Minibinder edits against a Caulacanthus putative single-stranded DNA binding protein

The target is a putative single-stranded DNA binding protein from Caulacanthus.

Target sequence: MNVFIVTCKIISQPRLLRYKKKPLTTVIVLLYNNKTDKPLYHVTASARGKLGAELFHLYKQGDLVIVEGTIEIKKEKIYLNSSYPKNVKTINLKIITIHPTHHILEFKT

Starting binder sequence: DDESIRLFLENSQDIFDQLEEWVEENEDNSSMEDFIQVAMSVLEKYGIDADAVLSLIVIQAHFFYQ

Backbone model:
Amino acid sequence: MNVFIVTCKIISQPRLLRYKKKPLTTVIVLLYNNKTDKPLYHVTASARGKLGAELFHLYKQGDLVIVEGTIEIKKEKIYLNSSYPKNVKTINLKIITIHPTHHILEFKT
Amino acid sequence: DDESIRLFLENSQDIFDQLEEWVEENEDNSSMEDFIQVAMSVLEKYGIDADAVLSLIVIQAHFFYQ
Repeated sequence: MNVFIVTCKIISQPRLLRYKKKPLTTVIVLLYNNKTDKPLYHVTASARGKLGAELFHLYKQGDLVIVEGTIEIKKEKIYLNSSYPKNVKTINLKIITIHPTHHILEFKT
Repeated sequence: DDESIRLFLENSQDIFDQLEEWVEENEDNSSMEDFIQVAMSVLEKYGIDADAVLSLIVIQAHFFYQ
């Protein structure tokens, strides 16, 4: 299992989901190319437990963050109405740690 | 399809609110495929090509049904 450190922009509002009685927070992010710092991919990132609560409460759309995590890629066939399956590739960035890059997380009165 | 991605992100809060409400009402009597069908219907209301964002919808379905 490979751990990556990537710069991400949060591009959706983090959403808190209950998953087996533990917090699971999901959010859509833009991953940046490490070589060019240009955005490459829209992916779902997720965090559980205490980190998930942190993501939900302390981060918002527009934030630029540094994420340490793992990337899970799955290919699957989705049968809708039993006609032709749709081939789907899903990408999930499972967050291990998240770090703010700047003052976006500072609270002001 | 950049336009569909833009529309999805612009409306994502409303879209996910509707889907989470549907899941809460139907969790015990629905499948992942049912959720995906509902999501495609919701996306159509916003003019979003569901195929362009299908991967985002499928991963959300996995969070609700697994």

All structures and binding outcomes described here come from computation, and none has been measured.

The first mutant is F16L+E33K+Q60D. In the starting binder, which serves as the initial working design, F16 lies against target R15, while E33 grazes target Y79 and L80, and Q60 grazes target L17 and T26. Predicted binding is much weaker. The mutant has no reliable placement on the target. Losing an aromatic face beside the arginine may matter, but that cannot be separated from the charge changes.

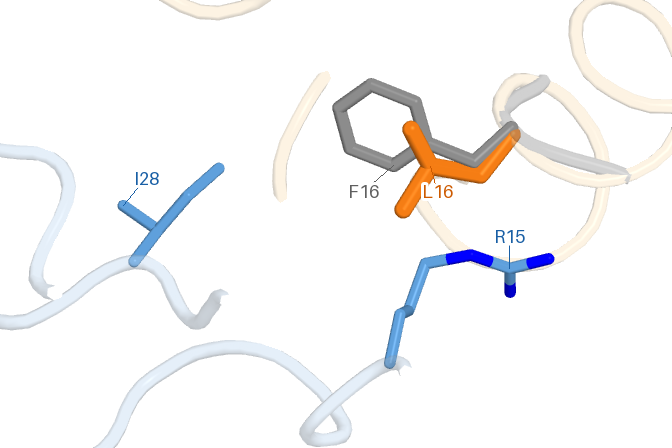
F16L overlaid on the working design's pose near target R15 and I28, with the old side chain gray, the new one orange and target residues blue. These views use one predicted model apiece and draw its polar contacts as dashes; the description keeps to bonds found in a majority of the models.

F16Y alone adds a hydroxyl to the helix 1 ring that rests on target R15. Predicted binding is essentially unchanged, and F16 stays. The tyrosine also lies against R15, which suggests that the ring makes the contact and the hydroxyl adds little.

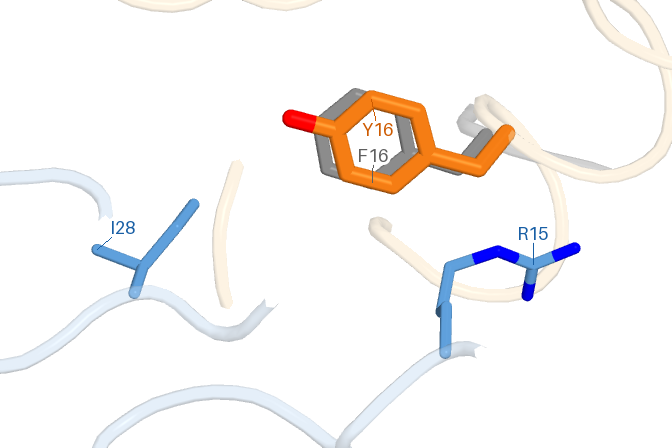
F16Y beside target R15 and I28.

E20L replaces a helix 1 glutamate that forms a salt bridge with target R15. The result is far weaker predicted binding, with no dependable pose. Leucine cannot pair with the arginine's positive charge, so the lost salt bridge is the likely cause.

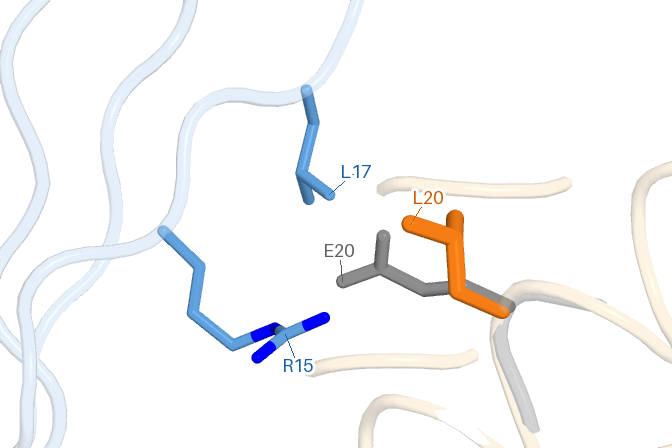
E20L overlaid on the working design's pose, with target R15 and L17.

E20H swaps the same partner of target R15 for histidine. Again predicted binding is much weaker, and the placement is uncertain. Histidine can form hydrogen bonds but carries no negative charge, so polarity alone seems insufficient here.

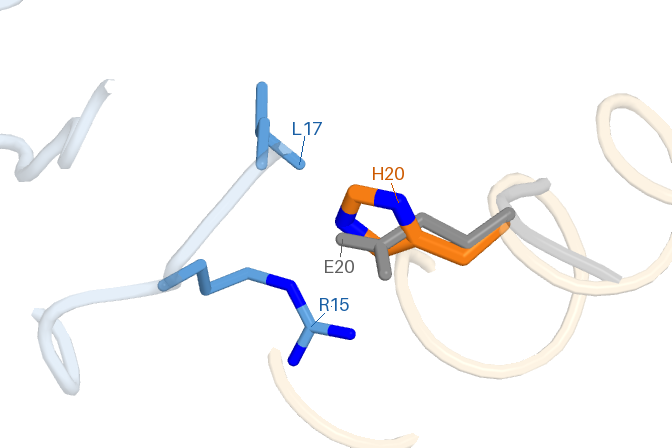
E20H near target R15 and L17, superimposed on the working design's pose.

E20R+E33A+I36L reverses the charge facing target R15 and alters helix 2, where E33 brushes target Y79 and L80, and I36 sits against target I78 and L80. Predicted binding is far weaker, and no trustworthy complex emerges. Repulsion between arginines would fit the other E20 mutants, though the helix 2 edits may contribute.

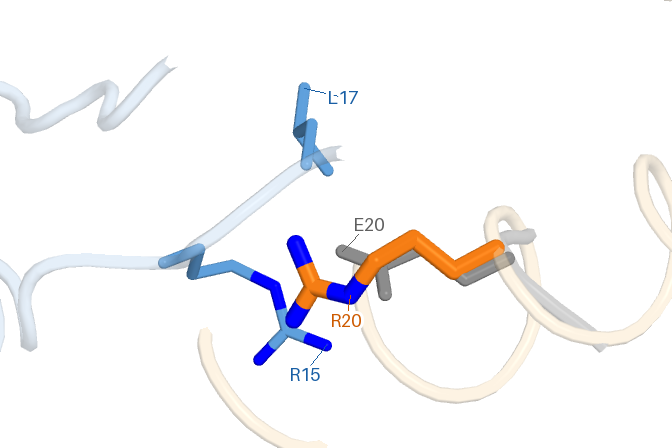
E20R overlaid on the working design's pose beside target R15 and L17.

D17E lengthens another helix 1 acid that forms a salt bridge with target R15. This mutant has weaker predicted binding. E17 hardly meets the arginine, and binder Q13 loses its hydrogen bond to R15 and its contact with target Q13. Since the charge is unchanged, the extra methylene probably puts the carboxylate out of position.

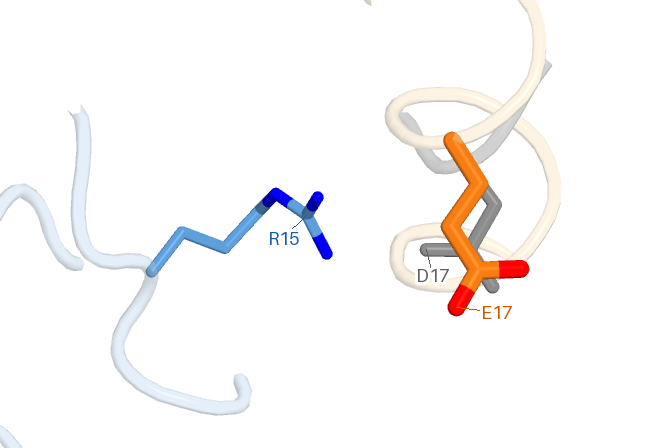
D17E next to target R15.

I5M+E33Y+I59Y makes an edit in each helix. Binder I5 touches target H42, E33 skims target Y79 and L80, and I59 rests on target T44, T90 and N92. Predicted binding comes out much weaker. M5 keeps the H42 contact, and Y33 gains packing and hydrogen bonds with target L80 and N81. However, Y59 loses T90, and binder Q13, I36 and F63 lose contacts with target R15, L80 and T26 respectively. A bulky ring at 59 may disturb how helix 3 sits on the target's strands, although no edit is isolated.

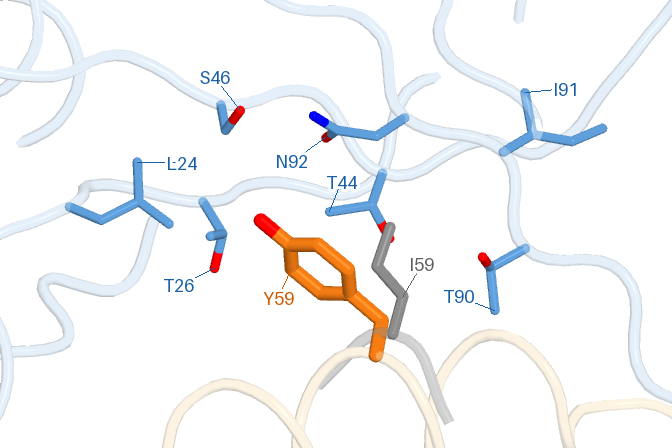
I59Y among target T44, T90, N92 and their neighbors.

In Q37V+V58R+H62Y, the original Q37 touches target L80 and hydrogen bonds to target N81. On helix 3, V58 nestles against target I78, V88 and T90, and H62 hydrogen bonds to target E76. Binding is predicted to be far weaker, without a credible pose. A long, charged arginine on a largely nonpolar patch is one plausible cause.

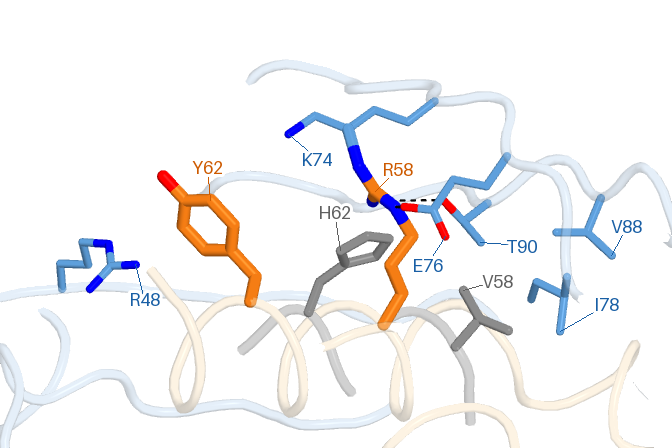
V58R and H62Y with target E76, I78, V88 and T90.

Q37Y changes only the helix 2 glutamine that meets target L80 and N81. Predicted binding is much weaker. With no reliable structure to inspect, the reason is uncertain, but a rigid aromatic ring may be too large beside this target loop.

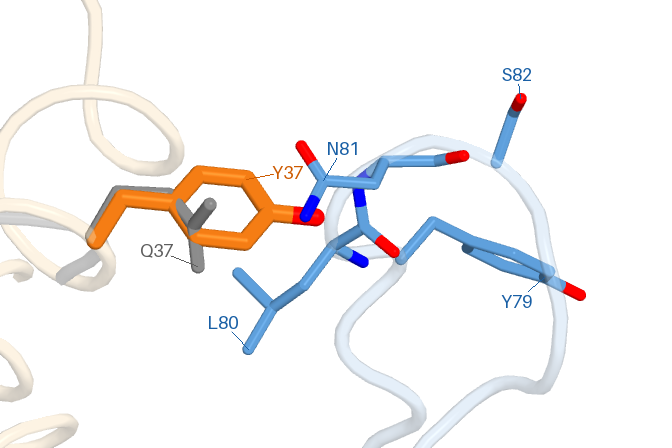
Q37Y overlaid on the working design's pose, by target Y79, L80, N81 and S82.

L9M+L54G+Q60W alters binder L9, which lies on target I11 and I28, binder L54, which lies on target K86 and V88, and binder Q60, at the edge of target L17 and T26. Far weaker predicted binding follows, and the binder cannot be placed with confidence. Glycine removes a packing side chain and tends to destabilize helices, while tryptophan adds considerable bulk, so there are several possible causes.

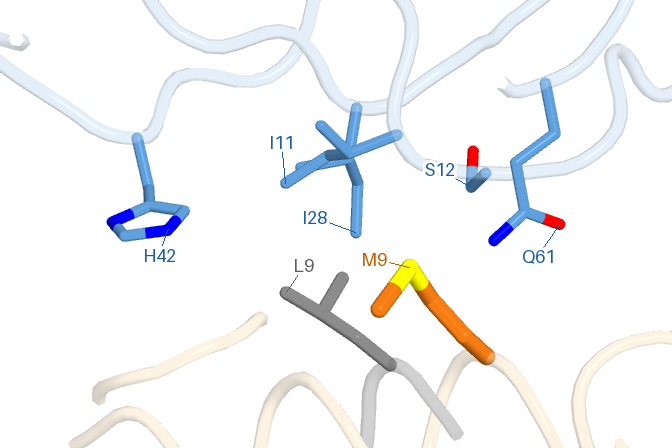
L9M near target I11, I28 and H42.

I5M+Q13N+I36V changes binder I5, next to target H42, and binder I36, against target I78 and L80. It also shortens binder Q13, which touches target Q13 and hydrogen bonds to target R15. Predicted binding is stronger, and this mutant becomes the working design. M5 still meets H42, V36 keeps L80 but loses I78, and N13 retains the hydrogen bond to R15 while adding one involving the backbone. The shorter amide may fit the arginine more closely, but the gain belongs to the edits as a set.

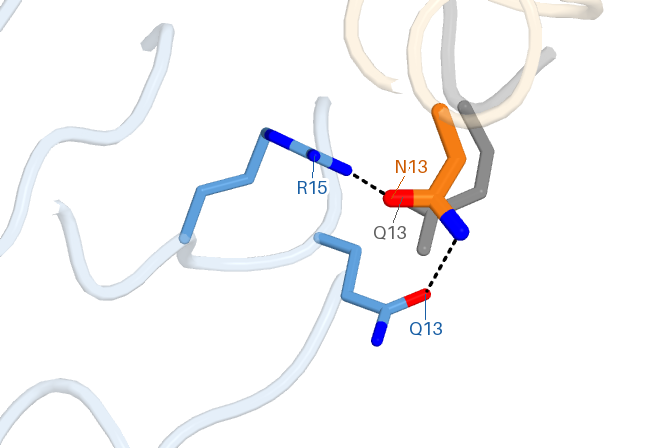
Binder edit Q13N with target Q13 and R15.

The next mutant is L9F+D17S+F63W. Binder L9 contacts target I11 and I28, D17 pairs with target R15, and F63 covers target L17, L24, T26 and T44. Against the new working design, predicted binding is much weaker. The larger side chains reach further, F9 to target H42 and W63 to target S46, while S17 offers R15 only a hydrogen bond. The added packing may fail to repay the lost salt bridge, or may itself crowd the interface.

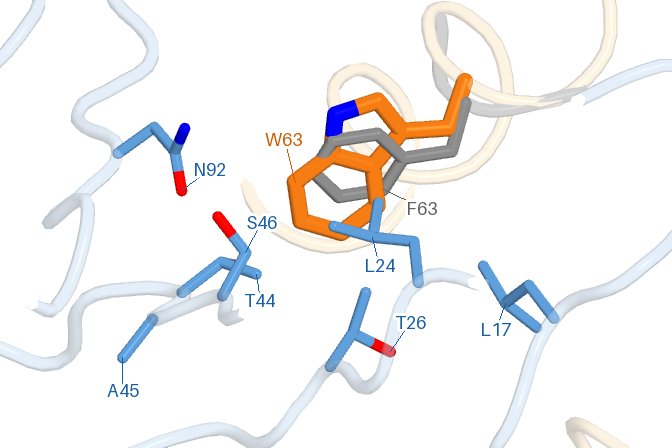
F63W against target L17, L24, T26, T44 and S46.

N13Y+Q37L+V58Y replaces the asparagine bonded to target R15, the glutamine on target L80 and the valine on target I78, V88 and T90. This gives far weaker predicted binding and no convincing pose. Tyrosine probably cannot reproduce the short amide's hydrogen bonds at 13, and may be oversized at 58.

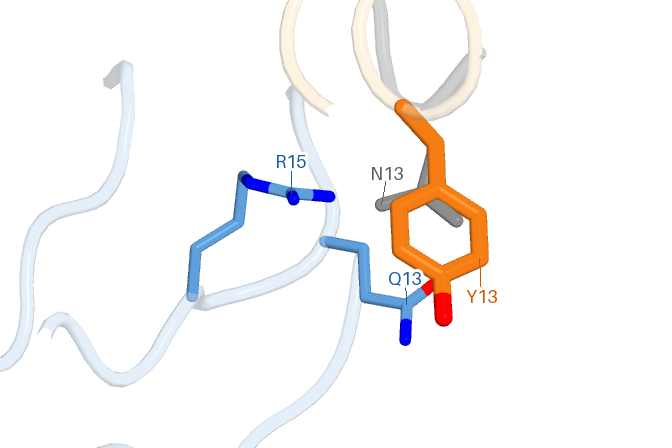
N13Y superimposed on the working design's pose, with target Q13 and R15.

E27P+S41K+S55P starts in a binder loop, where E27 hydrogen bonds to target Y19 and forms a salt bridge with target K20. Binder S41 has no consistent partner, and S55 lightly touches target V88, K89 and T90. Predicted binding is much weaker. P27 gives up the loop's contacts, K41 finds no stable ones, and P55 settles on V88 and T90. Binder N13 also loses a hydrogen bond to target R15, and F63 leaves target T44. The lost polar contacts and a proline within helix 3 could each be costly.

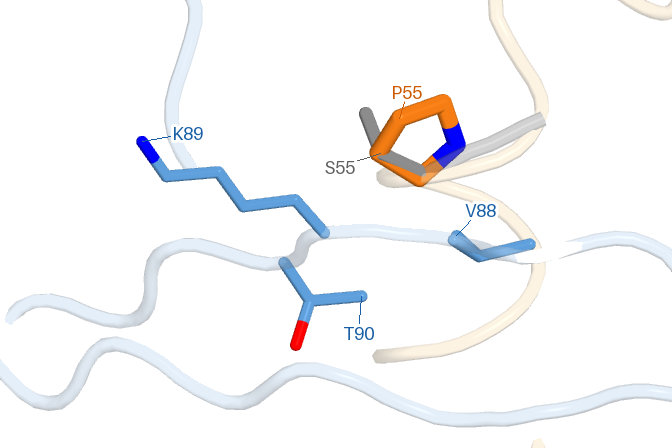
S55P beside target V88, K89 and T90.

F16Q+D17Q+V58W edits the ring and an acid that engage target R15, along with the valine facing target I78, V88 and T90. The prediction is for far weaker binding. Q16 still lies against R15 and W58 keeps the valine's partners, but Q17 scarcely reaches the arginine. Binder L9, L54 and F63 lose target I28, K86 and T44 respectively. The missing charge and a shift forced by tryptophan are both plausible contributors.

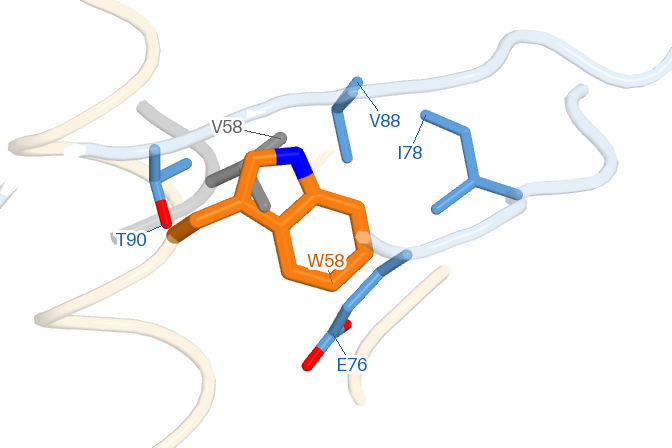
V58W with target E76, I78, V88 and T90.

V23M+D28Y+M40L involves binder V23, against target Y19, binder M40, against target L80, and the loop residue D28, which makes no lasting contact. Predicted binding is much weaker. The binder adopts a different pose, with Y28 on target P39, M23 just reaching target L40, and binder L40 on target K89. These contacts reflect the move and do not reveal which edit causes it.

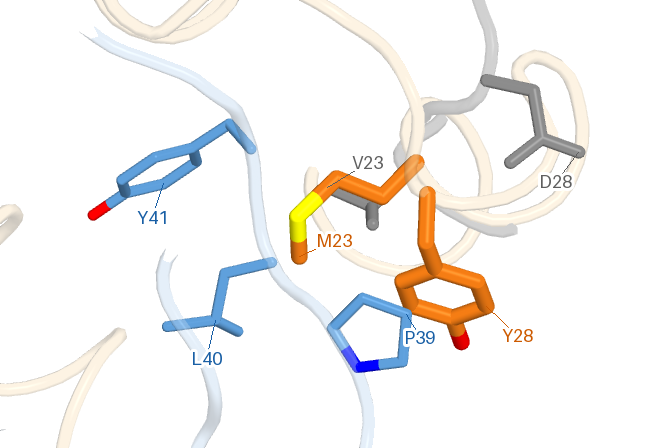
D28Y and V23M near target P39, L40 and Y41, with the working design overlaid on the mutant's pose.

D17E+E20D+D51Y exchanges the lengths of the acids paired with target R15 and replaces binder D51, which forms a salt bridge with target K86. Predicted binding stays about level, so the edits are not kept. D20 holds the salt bridge to R15, E17 disengages, and binder N13 loses a hydrogen bond. Meanwhile Y51 lies against target L80 and K86, and binder Q60 gains a hydrogen bond to R15. Such gains may offset the penalty seen with D17E alone.

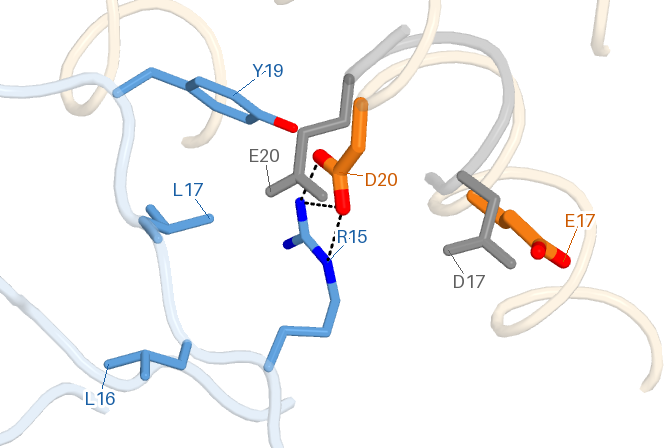
E20D and D17E with target R15, L16, L17 and Y19.

I59S puts a small polar residue in place of the helix 3 isoleucine that rests on target T44, T90 and N92. Predicted binding is stronger, and the edit joins the working design. S59 itself only grazes the target, but binder E20 now touches target L17, binder V36 reaches target I78, and binder L56 meets target I28. Removing bulk from this fairly polar patch probably lets the helices settle more closely, which is consistent with the result for the mutant containing I59Y.

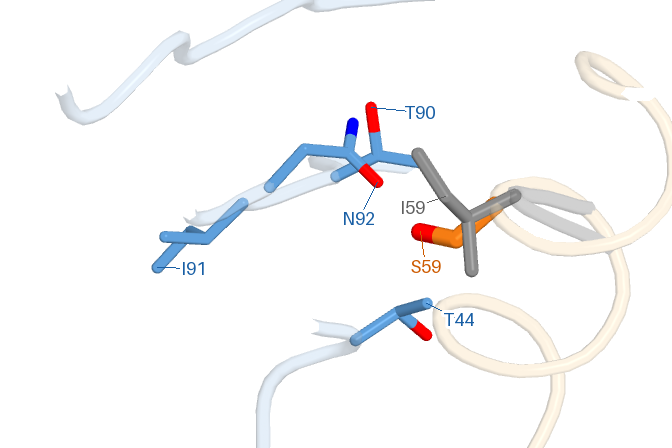
I59S facing target T44, T90, I91 and N92.

E33Q neutralizes a helix 2 glutamate that now lies against target Y79. There is little change in predicted binding, and E33 stays. Q33 adds a hydrogen bond to the Y79 backbone, and binder M32 and H62 gain packing, but binder V36 and Q37 lose target L80, and Q37 also loses target N81. The gains and losses appear to cancel.

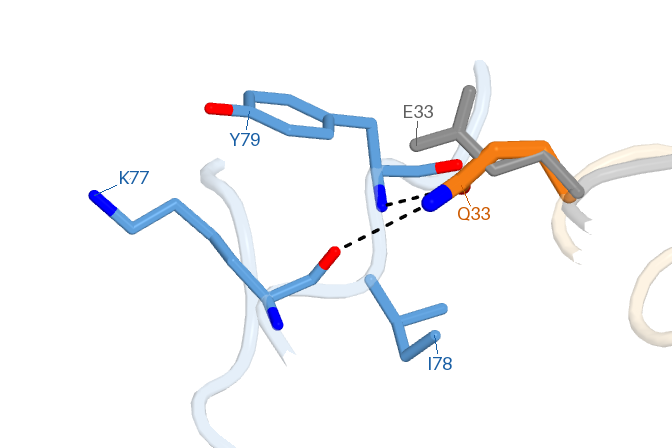
E33Q beside target K77, I78 and Y79.

The best design overall carries I5M+Q13N+I36V+I59S. Its predicted binding is much stronger than that of the starting binder, and its interface is modelled with confidence.

Final binder sequence: DDESMRLFLENSNDIFDQLEEWVEENEDNSSMEDFVQVAMSVLEKYGIDADAVLSLIVSQAHFFYQ

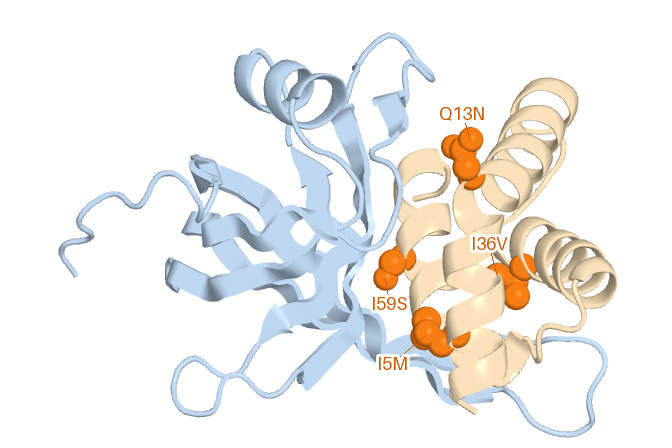
The whole final complex, with the target pale blue, the binder pale orange and side chains that differ from the start as orange spheres.

The predictions favor a binder that surrounds target R15 from helix 1, with asparagine at 13, an aromatic ring at 16, aspartate at 17 and an acid at 20. Single edits most directly support the acids, and show that phenylalanine and tyrosine serve about equally at 16. Nonpolar binder residues supply much of the remaining interface: M5, F8, L9 and L56 around target I11, I28 and H42; V36 and M40 at target L80; L54 and V58 at target V88; and F63 and F64 at target L17. Binder E27, Q37, D51 and H62 add polar contacts with target Y19, N81, K86 and E76 respectively, though those of Q37 and D51 can apparently be traded for others.

At binder position 59 the predictions prefer a small serine, even though it touches the target less. They disfavor removing the negative charge at 20, lengthening D17 on its own and placing tyrosine at 37. On the less direct evidence of combined edits, they also disfavor large side chains at 58 and 59, glycine at 54, and proline at 27 or 55. On this target, compact side chains that let the whole binder seat well appear to count for more than extra contacts made by bulky ones.